Q: Which surface of the target does this nanobody cover? The target is a group II intron maturase-specific domain-containing protein from Bacteroidota.

Target: MTFKSVVGIAQKLNPRIRGWINYYGKYRISNLHSVFKLVNLRLVRWARIRYKRYKTSIKRAYKWLTRVQQQYPYLFYHWQLGFLS

Starting binder: QVQLQESGGGLVQAGGSLRLSCAASGSTYIPLIMGWYRQAPGKEREFVATITLFGRTNYADSVKGRFTISRDNAKNTVYLQMNSLKPEDTAVYYCAVDTRLEYPGPGEYNYWGQGTQVTVSS

Modelled complex:
């Protein structure tokens, strides 16, 4: 699924993130770590496709992710709960 | 329903330390944000510290550097390590839990403990 902005991704994905928190959060928190690590990785991969400056450098794309998290710490539910990696 | 049980309060000399604990039990609800508030006689209840499910913390300026909040998600327990205690820290300390996260931003706390007395003598 292709999106024009990270805000659009958040709008689509946050309902699923809330569902995952509700399903795993009491008894399966290690599953949440795995899922949210993958979500953050796929945001990095999206940015590398979306923006030419990040296409050849995953390190630059991770720095982009950190900047978005610092500027918009509530954009995704898992970021709001402190999952930033 | 979530039930909250605070422990670890007591009497301590100024400069001393105490560690408060609060266990959340019973409910199907997840304690997404846990925190500590305090109320001294004749004063309004004031914020002390919060910690989110994945460890984001926030502190009142009056306790920053002296108090440390932590949580154990396997036990659904929040702790408050209180060092360098002052007579001004004397209050009833309340545990609070929020089990609902409303986008954008945190929800109000929807469960409160009964409180534990902390008294700091000079």
């Amino acid at each position: 699924m292709t999106f024009k902005s990270v805000v659009g991704i958040a709008q689509k994905l946050n309902p699923r993130i809330r569902g995952w928190i509700n399903y795993y959060g009491k008894y399966r928190i290690s599953n949440l770590h795995s899922v949210f690590k993958l979500v953050n990785l796929r945001l990095v991969r999206w940015a590398r496709i979306r923006y030419k400056r990040y296409k050849t450098s995953i390190k630059r794309a991770y720095k982009w992710l950190t900047r978005v998290q610092q500027q918009y710490p509530y954009l995704f539910y898992h970021w709001q709960l402190g999952f930033l990696s | 329903q979530v039930q909250l049980q605070e422990s670890g309060g007591g009497l301590v000399q100024a400069g001393g330390s105490l560690r408060l604990s609060c266990a959340a039990s019973g409910s199907t609800y997840i304690p997404l944000i846990m925190g500590w508030y305090r109320q001294a006689p004749g004063k309004e209840r004031e914020f002390v510290a919060t910690i989110t499910l994945f460890g984001r913390t926030n502190y009142a300026d009056s306790v920053k550097g002296r108090f440390t909040i932590s949580r154990d998600n396997a036990k659904n327990t929040v702790y408050l390590q209180m060092n360098s205690l002052k007579p001004e820290d004397t209050a009833v300390y309340y545990c609070a839990v929020d089990t609902r996260l409303e986008y954008p931003g945190p929800g109000e706390y929807n469960y409160w403990g009964q409180g534990t007395q902390v008294t700091v003598s000079s």

A: It covers a patch of helices and loops. The binder's CDR2 meets a hydrophobic cluster around target Ile29, Phe36, Leu81 and Phe83, CDR1 lies by target Lys26, and CDR3 reaches target Tyr77 and Gln80. Numbering is sequential along each chain. All structures and binding changes here are computed predictions, not measurements.

Q: What happens when binder Leu53 changes to Ile?

A: Leu53, in CDR2, rests against target Ile29 and Leu81. The change is expected to reduce affinity, so the starting design remains the current lead. Ile touches target Ile21, Gly25 and Ile29 but leaves Leu81, and binder Ser27 loses its backbone hydrogen bond to target Lys26. Branching nearer the backbone may seat the loop differently.

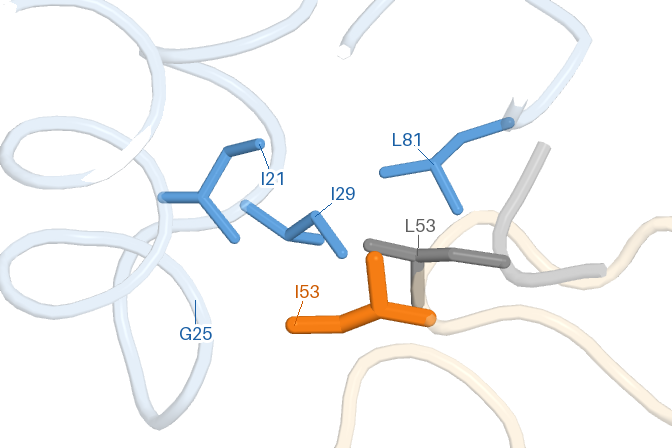
Binder Leu53 (gray) to Ile (orange), with target Ile21, Gly25, Ile29 and Leu81 in blue. Only one of the repeated predictions is pictured each time, with dashes for its possible hydrogen bonds; the text follows the consensus of the predictions, so the two can differ.

Q: And Gly105 to Thr, in CDR3?

A: Gly105 makes a backbone hydrogen bond to target Gln80. Expected affinity is about the same, and the change is not kept. Thr has no lasting contact, which suggests that bond contributes little.

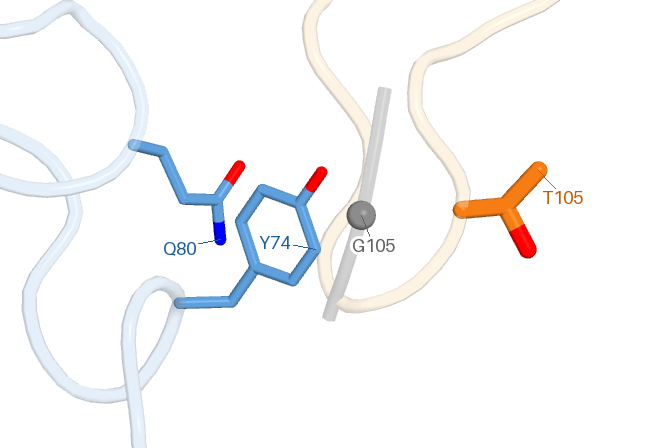
Gly105 to Thr, with target Tyr74 and Gln80.

Q: What about Tyr29 to Asn, in CDR1?

A: Tyr29 only grazes target Lys26. Asn is expected to enhance affinity, and this becomes the current lead. It grazes the same lysine, so the contacts do not explain the gain.

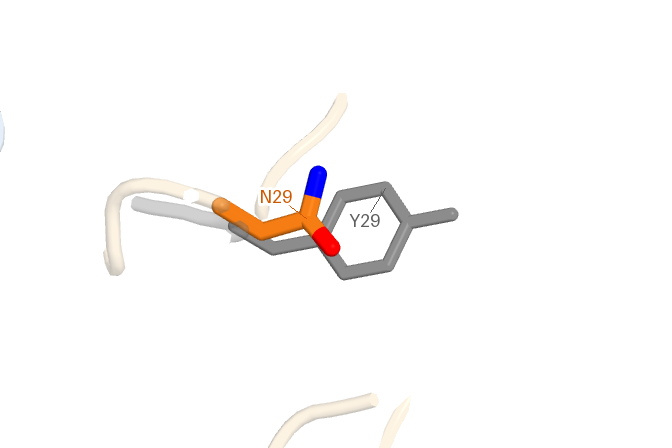
Tyr29 to Asn, with no target residue close enough to draw.

Q: How does Phe54 to Leu fare?

A: This CDR2 ring lies among target Ile29, Leu32, Phe36, Leu81, Gly82 and Phe83, and its backbone hydrogen-bonds to that of Leu81. The change is expected to reduce affinity sharply and is dropped. No reliable bound arrangement emerges. In this version of the binder, the smaller Leu may fill the cluster too poorly to anchor the loop.

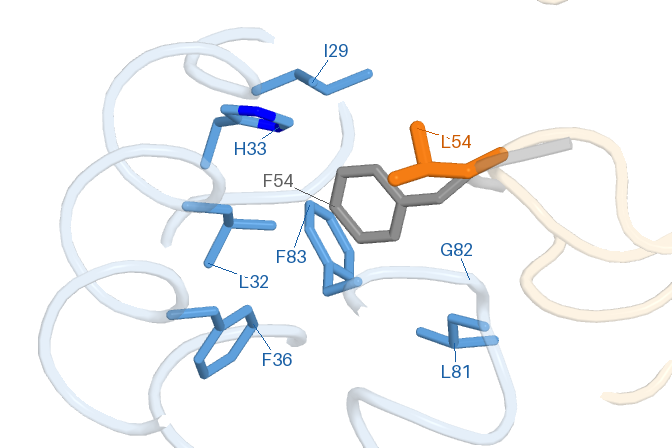
Phe54 to Leu, with target Ile29, Phe36, Leu81 and Phe83.

Q: What does Glu108 to Asp do?

A: Glu108, in CDR3, has no persistent target contact. Predicted affinity hardly moves, and Glu stays. Asp also lacks a partner, although binder Leu101 gains contact with target Arg18 and Ile21.

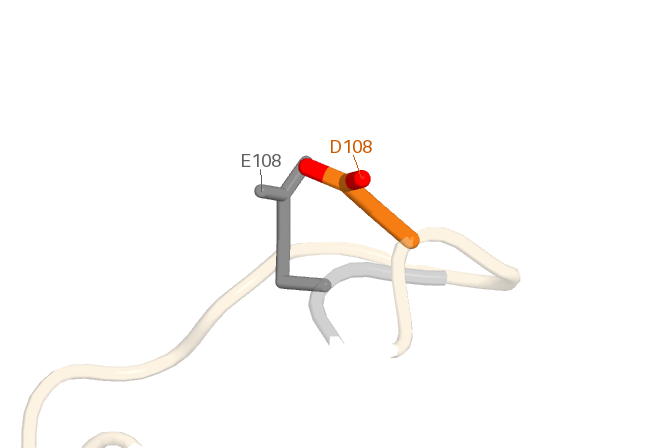
Glu108 to Asp, with no target residue near enough to show.

Q: And Arg56 to Ile?

A: Arg56, in CDR2, leans on target Tyr74. A large reduction in affinity is expected, so Arg stays. The variant cannot be placed with confidence. This site may prefer a long, flexible, polar side chain to a branched hydrophobic one.

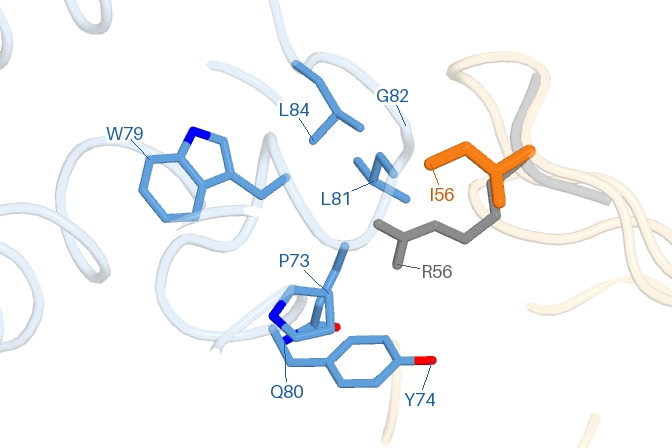
Arg56 to Ile, overlaid on the earlier pose, with target Tyr74, Trp79 and Gly82.

Q: What about Ile30 to Val, Thr52 to Asn and Glu102 to Ile together?

A: Ile30 in CDR1 contacts target Asn22, Gly25 and Lys26. Thr52 in CDR2 touches target Leu81 and hydrogen-bonds to its backbone, while Glu102 in CDR3 brushes target Arg18. The set is expected to reduce affinity greatly and is discarded. Its placement is uncertain, and no single change can be blamed.

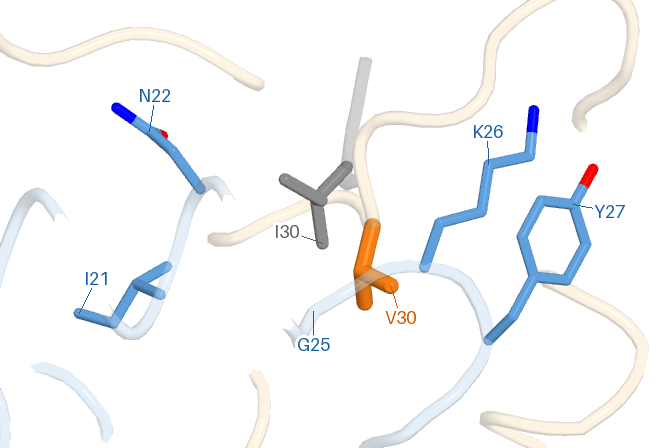
Ile30 to Val, overlaid on the earlier pose, with target Asn22, Gly25 and Lys26.

Q: And Ile33 to Arg, Leu101 to Ile and Pro104 to Gly?

A: Ile33 in CDR1 skims target Leu81. In CDR3, Leu101 meets target Tyr77 and Leu81, and Pro104 meets target Tyr74. This trial is expected to enhance affinity, and all three changes enter the current lead.

Arg33 lightly touches target Gln80 and Leu81, Ile101 sits against target Arg18, Ile21 and Tyr77, and Gly104 has no stable contact. Binder Glu102 now packs against target Tyr77 and hydrogen-bonds to it. A more flexible CDR3 may settle better here, though the credit cannot be divided.

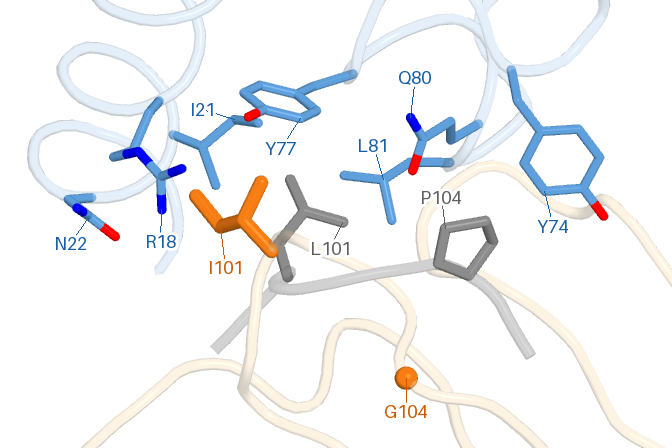
Leu101 to Ile and Pro104 to Gly, with target Arg18, Ile21, Tyr74 and Tyr77.

Q: What comes of Arg33 to Lys, Thr52 to Lys, Phe54 to Leu and Arg56 to Leu?

A: Arg33 skims target Gln80 and Leu81, Thr52 and Phe54 bond to that leucine's backbone, Phe54 fills the cluster, and Arg56 meets target Tyr74. Together the changes are expected to reduce affinity steeply, and none is kept.

The binder shifts. Lys52 bonds to the target Gln80 backbone instead, Leu54 covers less of the cluster, and Lys33 and Leu56 find no steady partner. Binder Glu102 loses a salt bridge to target Arg18. These losses may outweigh new CDR1 hydrogen bonds to target Arg18 and Asn22.

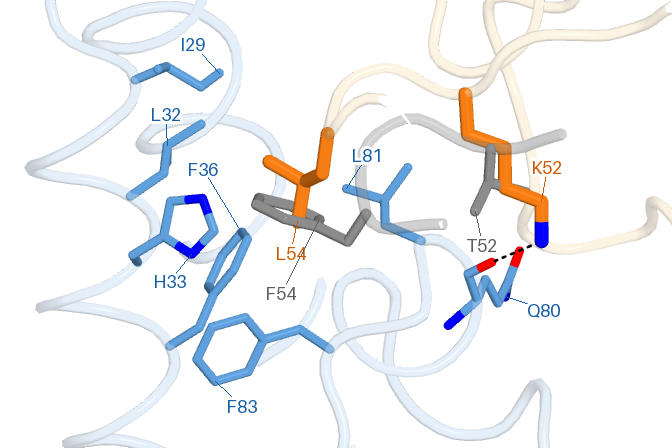
Phe54 to Leu and Thr52 to Lys, with target Phe36, Gln80, Leu81 and Phe83.

Q: How about Ile30 to Lys, Thr52 to Leu and Leu53 to Met?

A: Ile30 lies on target Ile21, Gly25 and Lys26, and Thr52 bonds to target Leu81, which Leu53 now scarcely reaches. Affinity is expected to be much reduced, so the current lead stands. All three replacements make contacts, but Leu52 cannot form the hydrogen bond, and Lys30 puts positive charge beside target Lys26. Either could be costly.

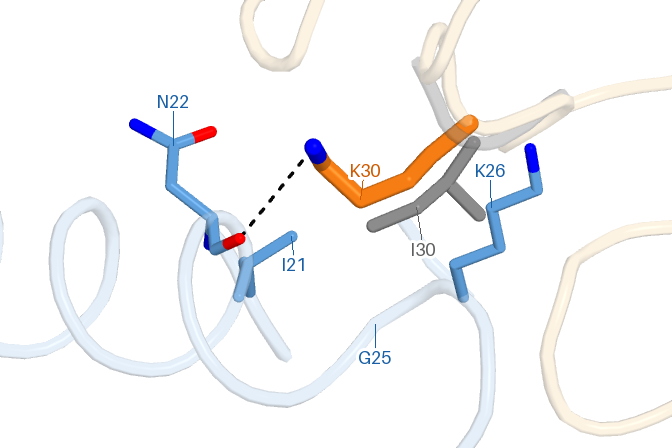
Ile30 to Lys, with target Ile21, Asn22, Gly25 and Lys26.

Q: And Arg33 to Asn, Leu53 to Met and Phe54 to Tyr?

A: Arg33 and Leu53 brush target Leu81, and Phe54 occupies the cluster. The trio is expected to reduce affinity strongly and is set aside. No dependable complex is predicted. Burying the Tyr hydroxyl among hydrophobic residues is one possible cause.

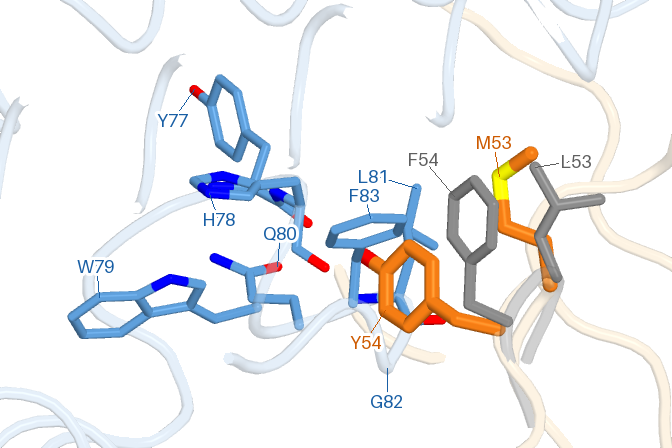
Phe54 to Tyr and Leu53 to Met, overlaid on the earlier pose, with target Leu81, Gly82 and Phe83.

Q: What does Ile101 to Val do?

A: Ile101 contacts target Arg18, Ile21 and Tyr77. Expected affinity is essentially unchanged, and Ile stays. Val reaches the same three residues, so the extra carbon seems dispensable.

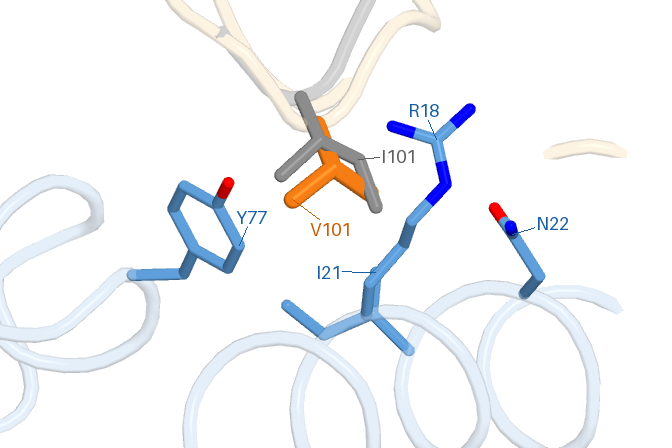
Ile101 to Val, with target Arg18, Ile21 and Tyr77.

Q: What about Ser27 to Ala, Thr52 to Leu and Phe54 to Ile?

A: Ser27 in CDR1 has a backbone hydrogen bond to target Lys26, while Thr52 and Phe54 grip target Leu81 and its surroundings. The changes are expected to reduce affinity greatly and are not kept. The binding geometry is unresolved. Removing a hydrogen-bonding side chain and a ring together may loosen CDR2.

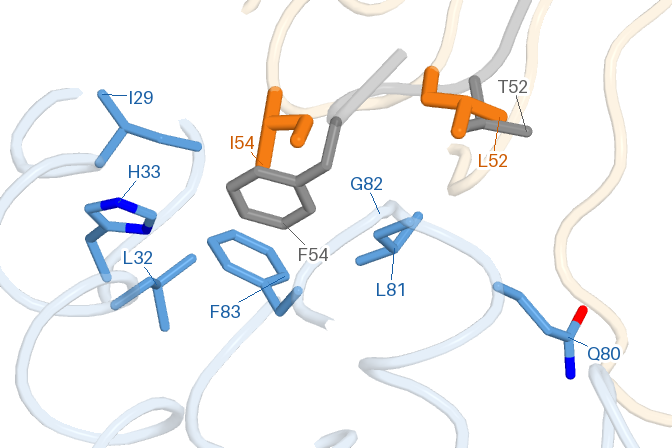
Phe54 to Ile and Thr52 to Leu, with target Ile29, Leu81 and Phe83.

Q: And Thr28 to Ala?

A: Thr28, in CDR1, also bonds through its backbone to target Lys26. Little difference in affinity is expected, and Thr remains. Ala only grazes that lysine, suggesting the bond matters little.

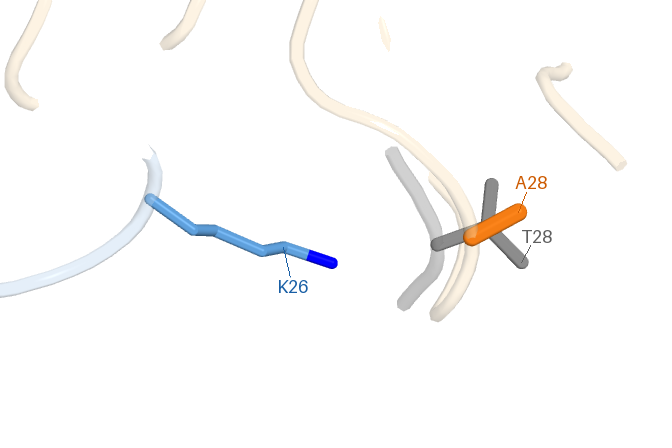
Thr28 to Ala, with target Lys26.

Q: How do binder Ile30 to Phe, Leu32 to Lys, Leu53 to Ile and Phe54 to Met fare?

A: Ile30 contacts target Ile21, Gly25 and Lys26. The other three meet target Leu81, Leu53 only faintly. A steep reduction in affinity is expected, leaving the current lead in place. No trustworthy placement results, perhaps because several hydrophobic contacts are disturbed while a charge is added.

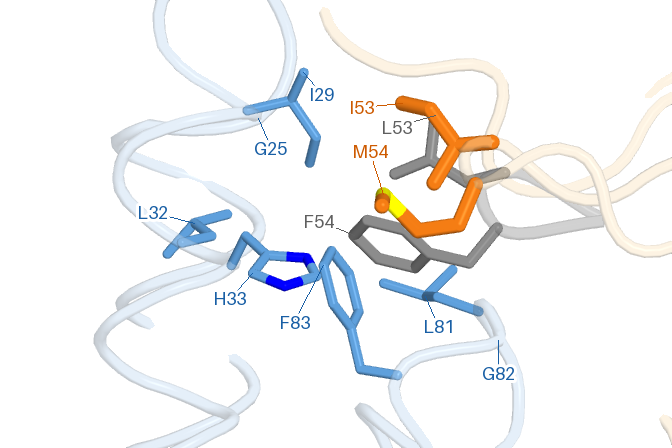
Phe54 to Met and Leu53 to Ile, with target Ile29, Leu81 and Phe83.

Q: And Thr52 to Asn, Phe54 to Leu, Ile101 to Gly and Glu102 to Ile?

A: Thr52 and Phe54 hold target Leu81 and the cluster. Ile101 contacts target Arg18, Ile21 and Tyr77, and Glu102 forms a salt bridge with that arginine and a hydrogen bond with that tyrosine. The combination is expected to enhance affinity and becomes the current lead.

The binder shifts. Asn52 keeps the bond to target Leu81, and Leu54 meets target Phe36, Leu81 and Phe83. Gly101 makes little contact, while Ile102 lies against target Asn14, Tyr74, Tyr77 and Gln80, with a backbone bond to the last. Binder Asn29 and Ile30 gain hydrogen bonds to target Asn22 and Arg18, respectively. Three of these changes also appear in losing trials, so their value probably depends on context, perhaps on room left by Gly101.

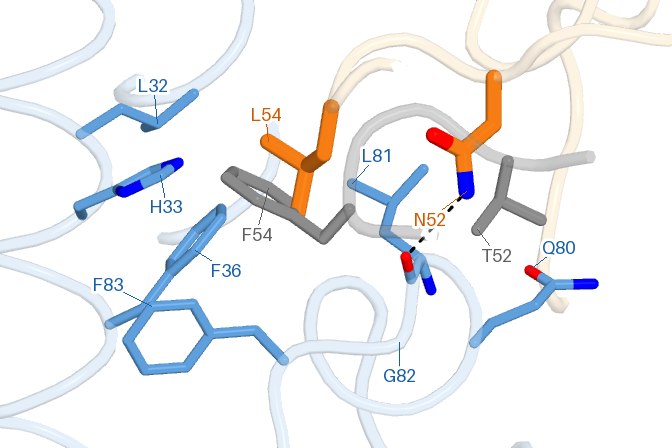
Phe54 to Leu and Thr52 to Asn, with target Phe36, Leu81 and Phe83.

Q: What about Asn29 to Tyr, Asn52 to Thr, Leu54 to Phe and Gly101 to Pro?

A: Asn29 engages target Arg18 and Asn22, Asn52 and Leu54 hold target Leu81, and Gly101 skims target Tyr77 and Gln80. This set is expected to reduce affinity sharply and is dropped. The binder moves again, and Phe54 regains broad contact, but Ile30 loses its backbone bonds to target Arg18 and Asn22. The restored residues, or the rigid Pro, may conflict with the newer arrangement.

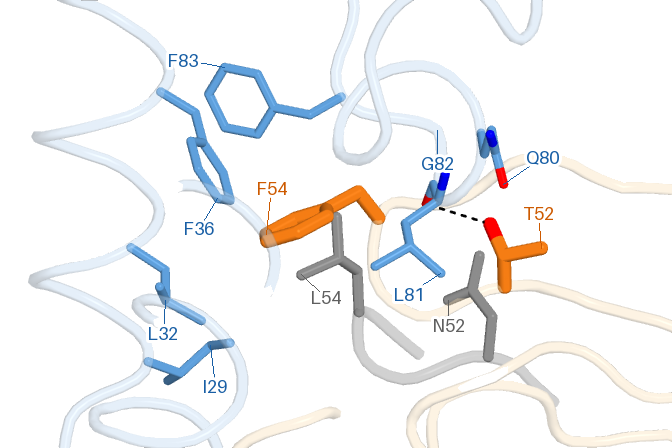
Leu54 to Phe and Asn52 to Thr, with target Ile29, Phe36, Leu81 and Phe83.

Q: And Ile30 to Asp, Thr99 to Ser, Gly101 to Thr and Tyr103 to Trp?

A: Ile30 lies along target Asn22, Gly25 and Lys26, and both it and CDR3's Thr99 make backbone bonds to target Arg18. Tyr103 rests on target Tyr77, which Gly101 brushes. Affinity is expected to be greatly reduced, so none is adopted. The complex is too uncertain to read, but charge at 30 or added bulk in CDR3 could be responsible.

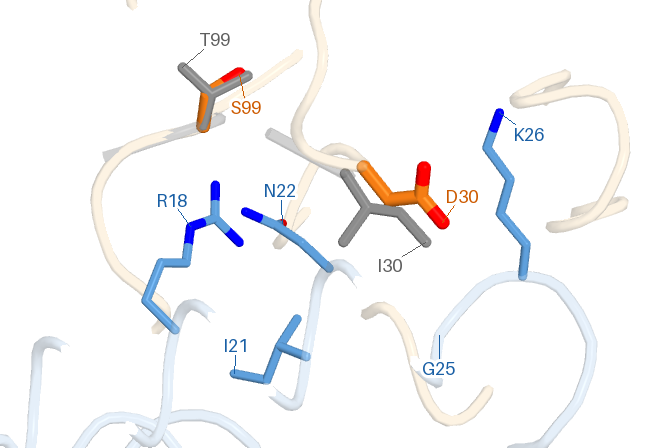
Ile30 to Asp and Thr99 to Ser, overlaid on the earlier pose, with target Arg18, Asn22 and Lys26.

Q: What does Asn29 to Tyr do alone?

A: Asn29 touches target Arg18 and hydrogen-bonds to target Asn22. Predicted affinity stays about level, and Asn is retained. Tyr keeps the arginine contact, and a new backbone bond from binder Thr28 to target Asn22 may replace the lost one.

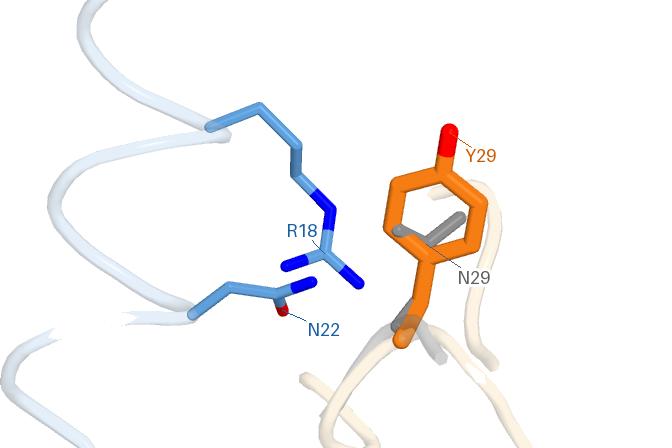
Asn29 to Tyr, with target Arg18 and Asn22.

Q: Which design is best overall?

A: It is the current lead: QVQLQESGGGLVQAGGSLRLSCAASGSTNIPLRMGWYRQAPGKEREFVATINLLGRTNYADSVKGRFTISRDNAKNTVYLQMNSLKPEDTAVYYCAVDTRGIYGGPGEYNYWGQGTQVTVSS

Relative to the start, it carries Tyr29 to Asn, Ile33 to Arg, Thr52 to Asn, Phe54 to Leu, Leu101 to Gly, Glu102 to Ile and Pro104 to Gly. Together these are expected to enhance affinity greatly, and the interface is confidently predicted.

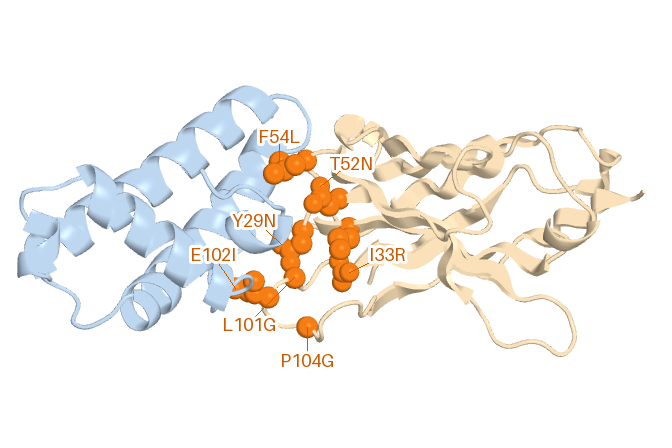
The final complex, with the target pale blue, the binder pale orange and the changed side chains as orange spheres.

Q: What does this target want from a binder?

A: The predictions favor hydrophobic residues at binder positions 53 and 54 against the cluster around target Leu81, with a small polar residue at 52 bonding to that leucine's backbone. Phe54 suits the starting arrangement, while Leu succeeds only alongside Asn52, Gly101 and Ile102. They also favor Ile30 with backbone bonds to target Arg18 and Asn22, and binder Leu32, Ile102 and Tyr103 gathered around target Tyr77.

They disfavor Ile at 53 or 56. Less certainly, since the evidence comes from combined changes, they argue against charge at 30 or 32, and Leu or Lys at 52.